Biochemist: The target is an ANTAR domain-containing protein from Amycolatopsis thailandensis: MHRPDPSGLIEQAKGMIMLMCTCDAEQAFAALREVSRHTQVTLHDVADVIVASGTRTVLTTVDEDTARRIRREVRLRIFGAFEK

The starting nanobody, numbered sequentially like the target, is: QVQLQESGGGLVQAGGSLRLSCAASGRTSSLYVMGWFRQAPGKEREFVAAIILGNGEIKYVDSVKGRFTISRDNSKNTVYLEMNSLKPEDTAVYYCGAAPLGIPRFNEPENVTYWGQGTQVTVSS

Here is the predicted structure of the unmutated complex.
């Protein structure tokens, strides 16, 4: 079983955000930090959840309750600029 | 740090038009969304329009749809608000606002990270 090193997961998550939001790497990283701060979860774990969701991978470094919280914050903070 | 400067306000007759500009300076590469809000005397600041700088996605408040157009320049450091078919109820101080990626619900004034100083628009009957 091969997984990217910790920095590799963060770079993968940044790339996904850059594509989905049409933004640069600095903006994507800042968004990851916002999610990390609001969920009180490391950047690595936030990135892991994002990458797992995008690749339909079932394994994460956090429990399912925490993963749901991270996914909710991602929807709100990364895709929610125009949400009500 | 980001600074926003509005221009283009003034006095116009009902049915007339104005074009507002908002120029962003400083660390503008951090900005994701820019837009316009307005505040009439005795009222709370309200959302008017916004644009996602990267992809051009736009949102308007219902009362201005079809009359106002938001746009951005090629540099993505300046946004415009073209206001047509102006009515006396459009009279307000118009504020430019901006935020980085990661801030939800830009239409709520408390979620705006950077504000301009405002420009007065007065529509006479």
């Amino acid at each position: 079983m091969h997984r990217p090193d910790p920095s590799g997961l963060i770079e993968q998550a940044k790339g996904m955000i850059m594509l989905m939001c049409t933004c640069d790497a600095e903006q994507a990283f800042a968004a990851l930090r916002e999610v990390s701060r609001h969920t009180q979860v490391t950047l690595h774990d936030v990135a892991d959840v994002i990458v797992a969701s995008g690749t339909r991978t079932v394994l994460t470094t956090v429990d399912e309750d925490t993963a749901r919280r991270i996914r909710r914050e991602v929807r709100l903070r990364i895709f929610g600029a125009f949400e009500k | 740090q980001v600074q926003l400067q509005e221009s283009g306000g003034g006095l116009v007759q009902a049915g007339g038009s104005l074009r507002l500009s908002c120029a962003a300076s400083g660390r503008t590469s951090s900005l994701y969304v820019m837009g316009w809000f307005r505040q009439a005397p005795g009222k709370e600041r309200e959302f008017v329009a916004a644009i996602i700088l990267g992809n051009g996605e736009i949102k308007y408040v219902d009362s201005v749809k079809g009359r106002f157009t938001i746009s951005r320049d090629n540099s993505k450091n300046t946004v415009y608000l073209e206001m047509n078919s102006l009515k006396p109820e459009d009279t307000a101080v118009y504020y430019c606002g901006a935020a980085p990626l990661g801030i939800p619900r830009f239409n709520e004034p408390e979620n705006v990270t950077y504000w301009g100083q405002g420009t007065q628009v007065t529509v006479s009957s």

Structural biologist: All structures and binding effects here are computed predictions, not experimental measurements.

Biochemist: Do the binder replacements R27A, R105M and F106Y together weaken the interaction?

Structural biologist: Yes, the predicted interaction weakens greatly. In the starting binder, R27 forms a salt bridge with target E26, while R105 and F106 in CDR3 make backbone hydrogen bonds to the target's G80–A81 stretch. The variant has no reliable pose, and no single replacement can be blamed.

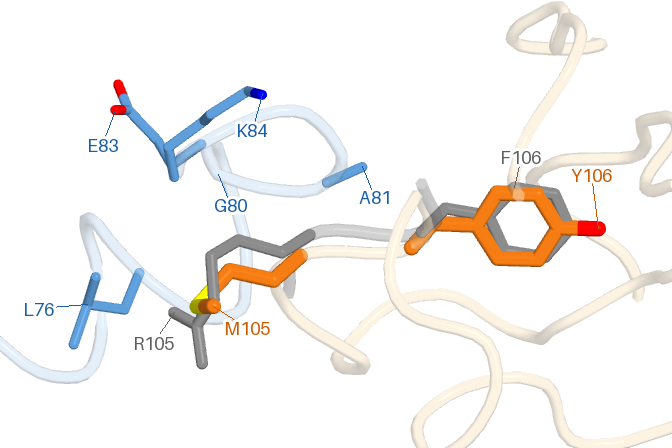
R105M and F106Y near target G80, A81 and E83, with old side chains gray, new ones orange and target residues blue. These views use one predicted model apiece and draw its polar contacts as dashes; the text follows the consensus of the predictions, so the two can differ.

Biochemist: Would you expect S30A, L31K and G54P to help the starting binder engage?

Structural biologist: No, they should hinder it severely. Binder S30 and G54 only graze the target, but L31 in CDR1 hydrogen-bonds through its backbone to target Q27. Proline might distort CDR2, though the variant cannot be placed well enough to tell.

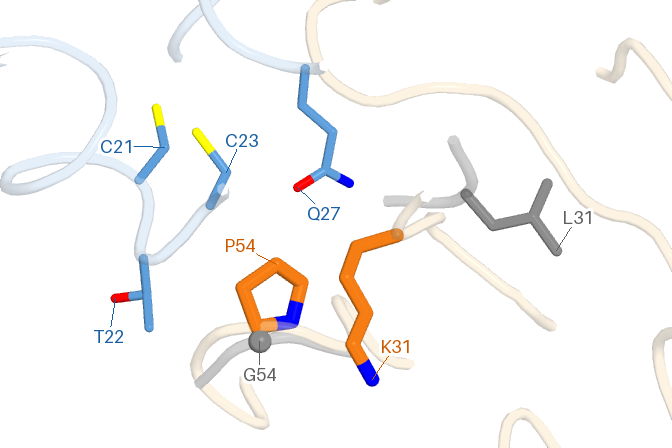
L31K and G54P, overlaid on the earlier pose, near target T22 and Q27.

Biochemist: Tighter or looser binding after P104N?

Structural biologist: Much looser, as modelled. Binder P104 rests against target L76, and with asparagine no clear pose emerges. Proline's nonpolar ring may both supply that contact and hold CDR3 in shape.

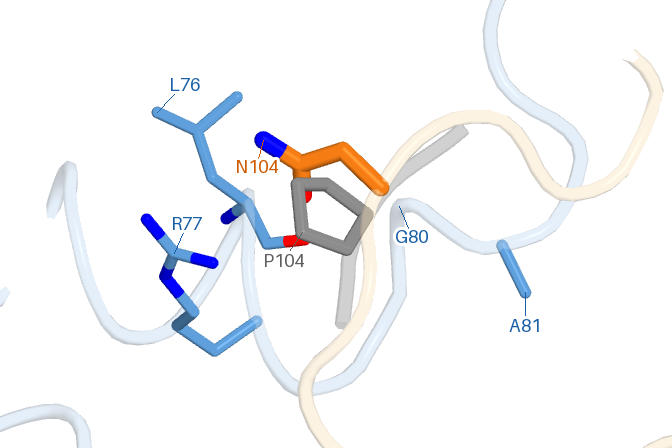
P104N near target L76 and R77.

Biochemist: Any binding penalty from F106L?

Structural biologist: Yes, a predicted penalty. Either residue makes the same backbone hydrogen bond with target A81, so the contacts don't explain the loss.

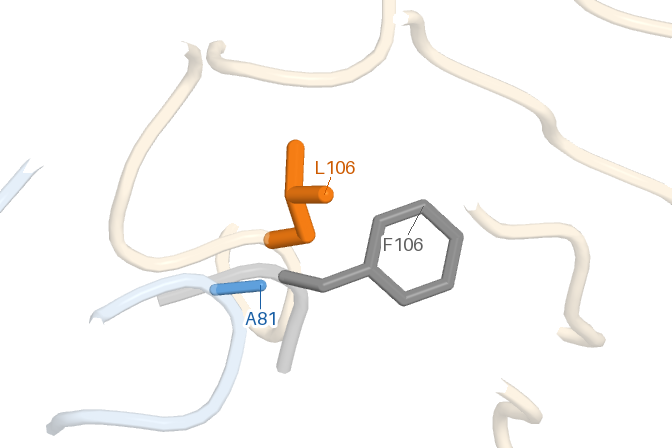
F106L beside target A81.

Biochemist: I only have budget for variants that improve binding. Does L101W qualify?

Structural biologist: It doesn't; predicted binding drops sharply. L101 in the binder's CDR3 nestles among target C21, Q27, A31 and I78. Tryptophan yields no dependable pose, probably because its rings are too large for that space.

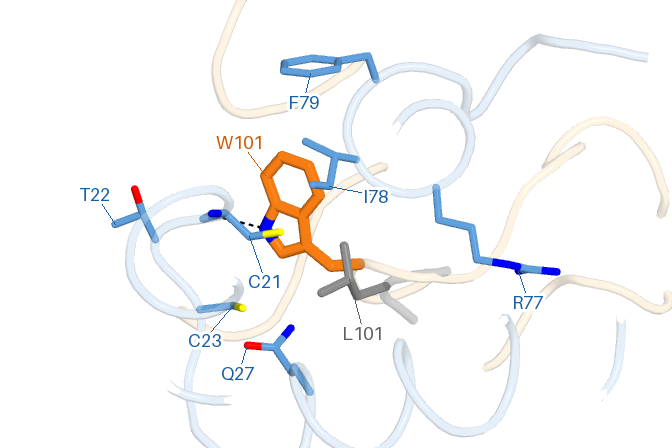
L101W near target C21, Q27 and I78.

Biochemist: Is combining S30Y, I58L and G102W harmful or helpful?

Structural biologist: Very harmful, the predictions suggest. Binder S30 and I58 hardly reach the target, whereas the G102 backbone hydrogen-bonds with target R77. Tryptophan could crowd that close approach, but the new contacts are uncertain and the effects inseparable.

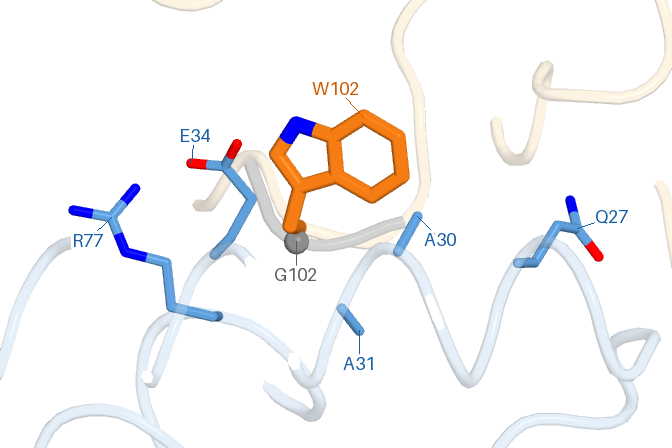
G102W near target A31, E34 and R77.

Biochemist: Does A50L weaken the interaction?

Structural biologist: Yes, drastically in the model. Binder A50 in CDR2 lies against target F82, as do binder V33, I52, E57 and K59. The variant finds no convincing pose, perhaps because leucine takes the room that ring needs.

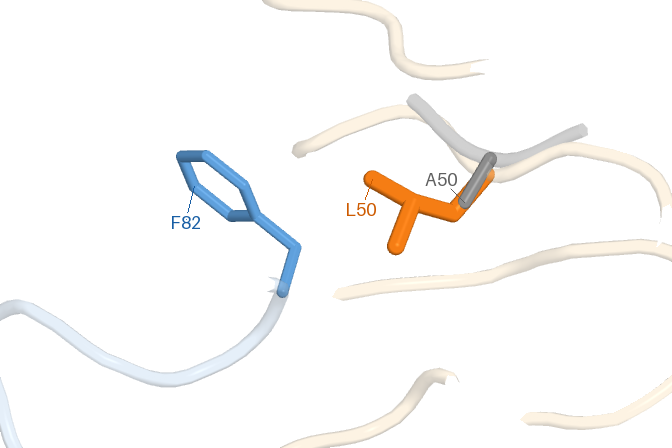
A50L beside target F82.

Biochemist: Would you expect L31G, E57I and E108G to help?

Structural biologist: No, they should hinder engagement badly. Binder L31 bonds to target Q27 and binder E57 flanks target F82, while binder E108 has no stable contact. The glycines might loosen the loops, but without a trustworthy pose the cause stays open.

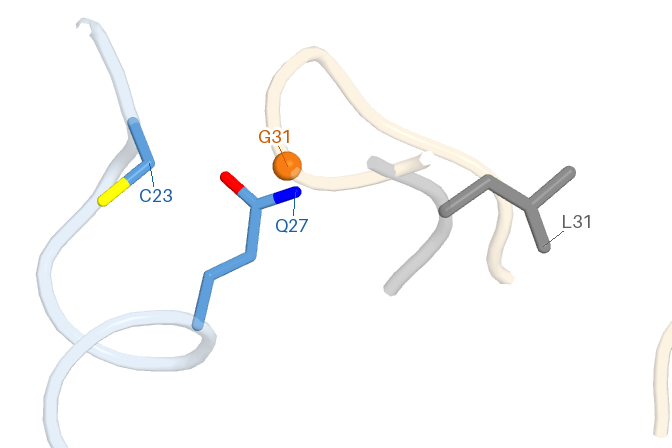
L31G, overlaid on the earlier pose, near target C23 and Q27.

Biochemist: Tighter or looser after G102A alone?

Structural biologist: Far looser, by prediction. Glycine lets the binder's backbone bond with target R77, whereas alanine leaves the pose unresolved. Even a methyl group seems too much, suggesting tight space or a backbone shape that favors glycine.

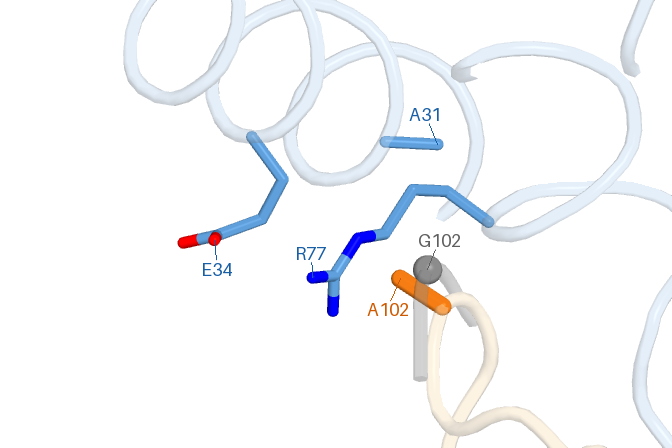
G102A near target A31, E34 and R77.

Biochemist: Any binding penalty from R27H?

Structural biologist: None predicted, and no bonus either. Histidine gives up the CDR1 salt bridge to target E26 and makes no lasting contact, so that bridge looks dispensable. The starting design remains the current lead.

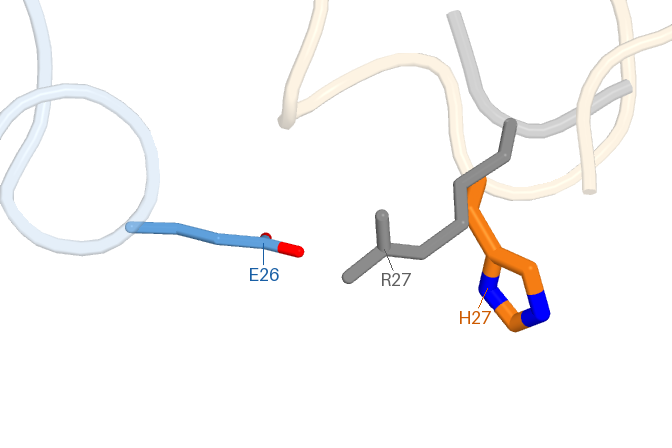
R27H near target E26.

Biochemist: Does N107L qualify for my budget?

Structural biologist: It qualifies; predicted binding goes up. Asparagine at this CDR3 position only brushes target E83, while leucine settles against target F82. Covering that ring with a nonpolar side chain plausibly outweighs the hydrogen bonds lost from binder K59 to target F82 and binder R105 to target A81. This becomes the current lead.

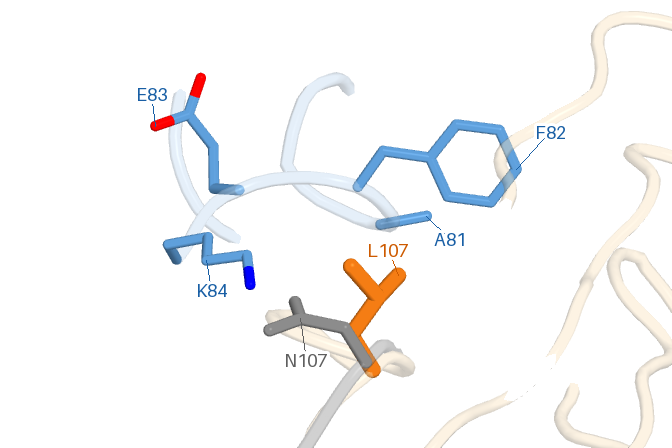
N107L near target F82 and E83.

Biochemist: Is adding I52L harmful or helpful?

Structural biologist: Helpful, according to the prediction, so it joins N107L in the current lead. Both CDR2 side chains touch target F82; elsewhere, binder R27 loses its bridge to target E26, and binder L101 leaves target C21. Leucine's shape may fit the ring better, but the contacts alone don't explain the gain.

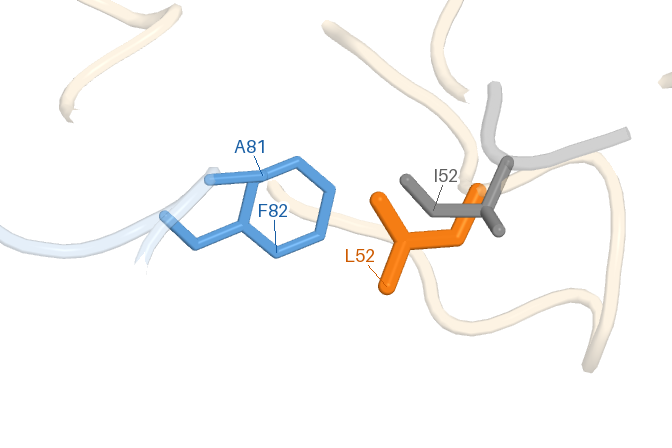
I52L near target A81 and F82.

Biochemist: Does R105M alone weaken the current lead's interaction?

Structural biologist: Yes, the computed loss is large. Binder R105 lies along target E83 and K84 and hydrogen-bonds to the backbones of target G80 and K84. Methionine gives no reliable pose, possibly because this spot prefers a polar side chain.

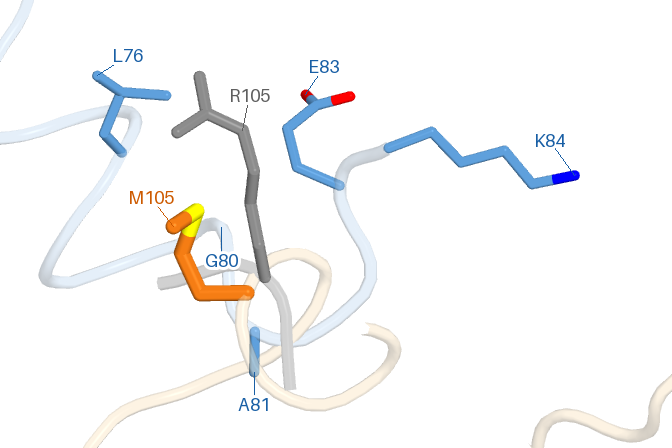
R105M, overlaid on the earlier pose, near target G80, E83 and K84.

Biochemist: Would you expect L52V, L101W and P104K to help?

Structural biologist: No, they should hinder engagement greatly. In the current lead, these positions meet target F82, the patch around I78, and L76 with R77, respectively. The new arrangement is unclear. L101W was damaging alone in an earlier round, but the others may contribute.

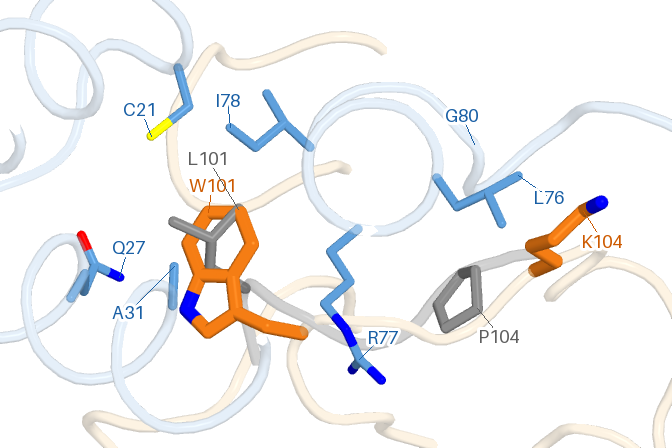
L101W and P104K near target A31, L76, R77 and I78.

Biochemist: Tighter or looser after G54H?

Structural biologist: Much looser in the prediction. The CDR2 glycine skims target C21 and T22; histidine presses against target T22 and Q27 and hydrogen-bonds to the latter. However, binder L101 loses target I78, so the added contacts may come at the expense of a more valuable one.

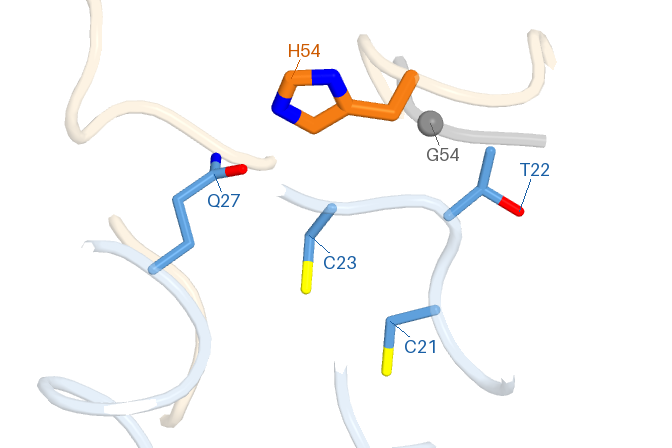
G54H near target T22 and Q27.

Biochemist: Any penalty from A50S, E57Y and F106G?

Structural biologist: Yes, a heavy predicted penalty. Binder A50 and E57 border target F82, and binder F106 pairs its backbone with target A81. Altering the ring's surroundings while making CDR3 more flexible could disturb both, although there is no clear pose to confirm it.

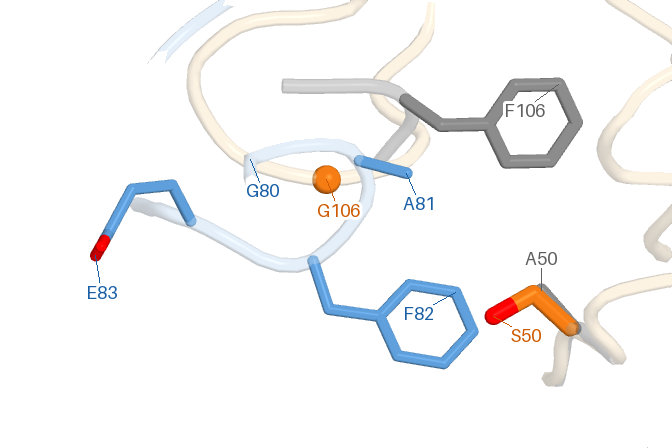
F106G and A50S, overlaid on the earlier pose, near target A81 and F82.

Biochemist: Does G54P with L101R and F106Y earn a place in my budget?

Structural biologist: It doesn't; modelled binding falls steeply. Arginine would put a charge where binder L101 meets the nonpolar target residues A31 and I78. Still, the pose is uncertain, and neither the proline near target T22 nor the tyrosine near target A81 is tested alone.

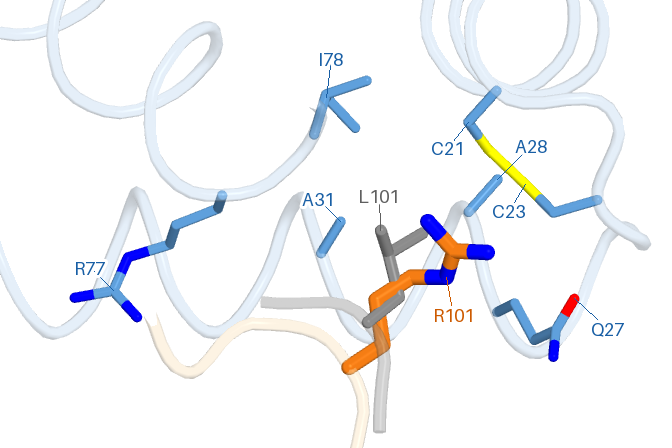
L101R near target Q27, A31 and I78.

Biochemist: Is combining I103S, R105S and L107Y harmful or helpful?

Structural biologist: Helpful, the model suggests, and this becomes the current lead. Binder position 103 stays at the fringe of the interface. Binder S105 trades arginine's contacts for a hydrogen bond to the target's E83 backbone, while Y107 extends leucine's contact with target F82 to E83 and K84. Binder L101 regains target C21, and binder P104 loses target L76. Tyrosine may take over the surface arginine covered, but this round cannot assign credit.

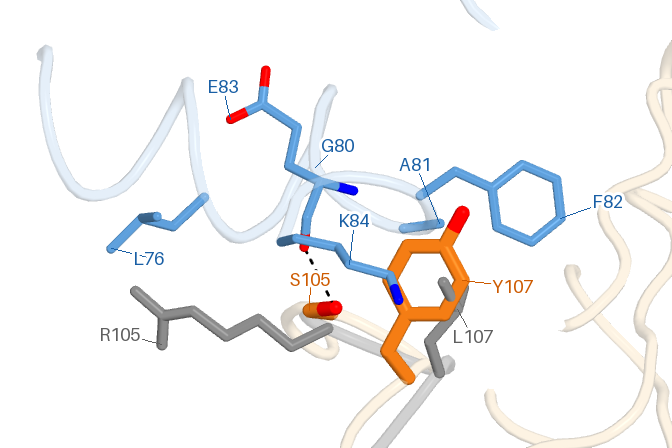
R105S and L107Y near target F82, E83 and K84.

Biochemist: Which design comes out best overall?

Structural biologist: The one carrying I52L, I103S, R105S and N107Y, predicted to bind far better than the start, with a confidently modelled interface: QVQLQESGGGLVQAGGSLRLSCAASGRTSSLYVMGWFRQAPGKEREFVAAILLGNGEIKYVDSVKGRFTISRDNSKNTVYLEMNSLKPEDTAVYYCGAAPLGSPSFYEPENVTYWGQGTQVTVSS

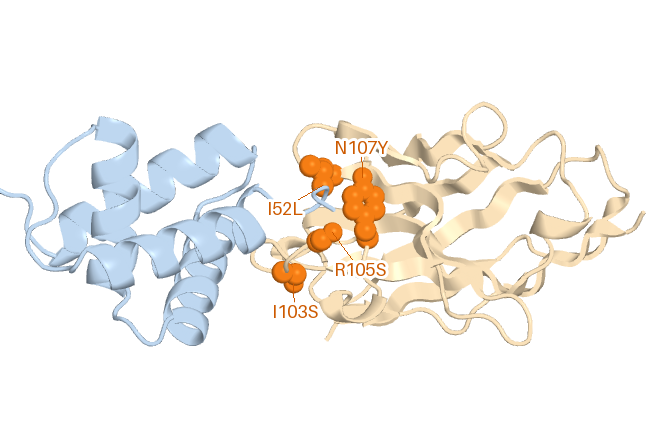
The final complex, with the target pale blue, the binder pale orange and side chains that differ from the start as orange spheres.

Biochemist: So what does this target want from a binder?

Structural biologist: The predictions favor surrounding target F82 with a small alanine at binder position 50, leucine at 52 and a sizeable packing residue, leucine or tyrosine, at 107, supported by binder E57 and K59. In CDR3, they favor leucine at 101 against target A31 and I78, glycine at 102 for backbone bonding to target R77, proline at 104, and phenylalanine at 106, whose backbone pairs with target A81. Binder position 105 seems to need a polar side chain: arginine, or serine in the company of S103 and Y107.

They argue against extra bulk at binder positions 50, 54, 101 and 102, and against methionine at 105. The salt bridge to target E26 appears expendable, whereas the fit around target F82 and the CDR3 backbone bonds of G102 and F106 look worth preserving.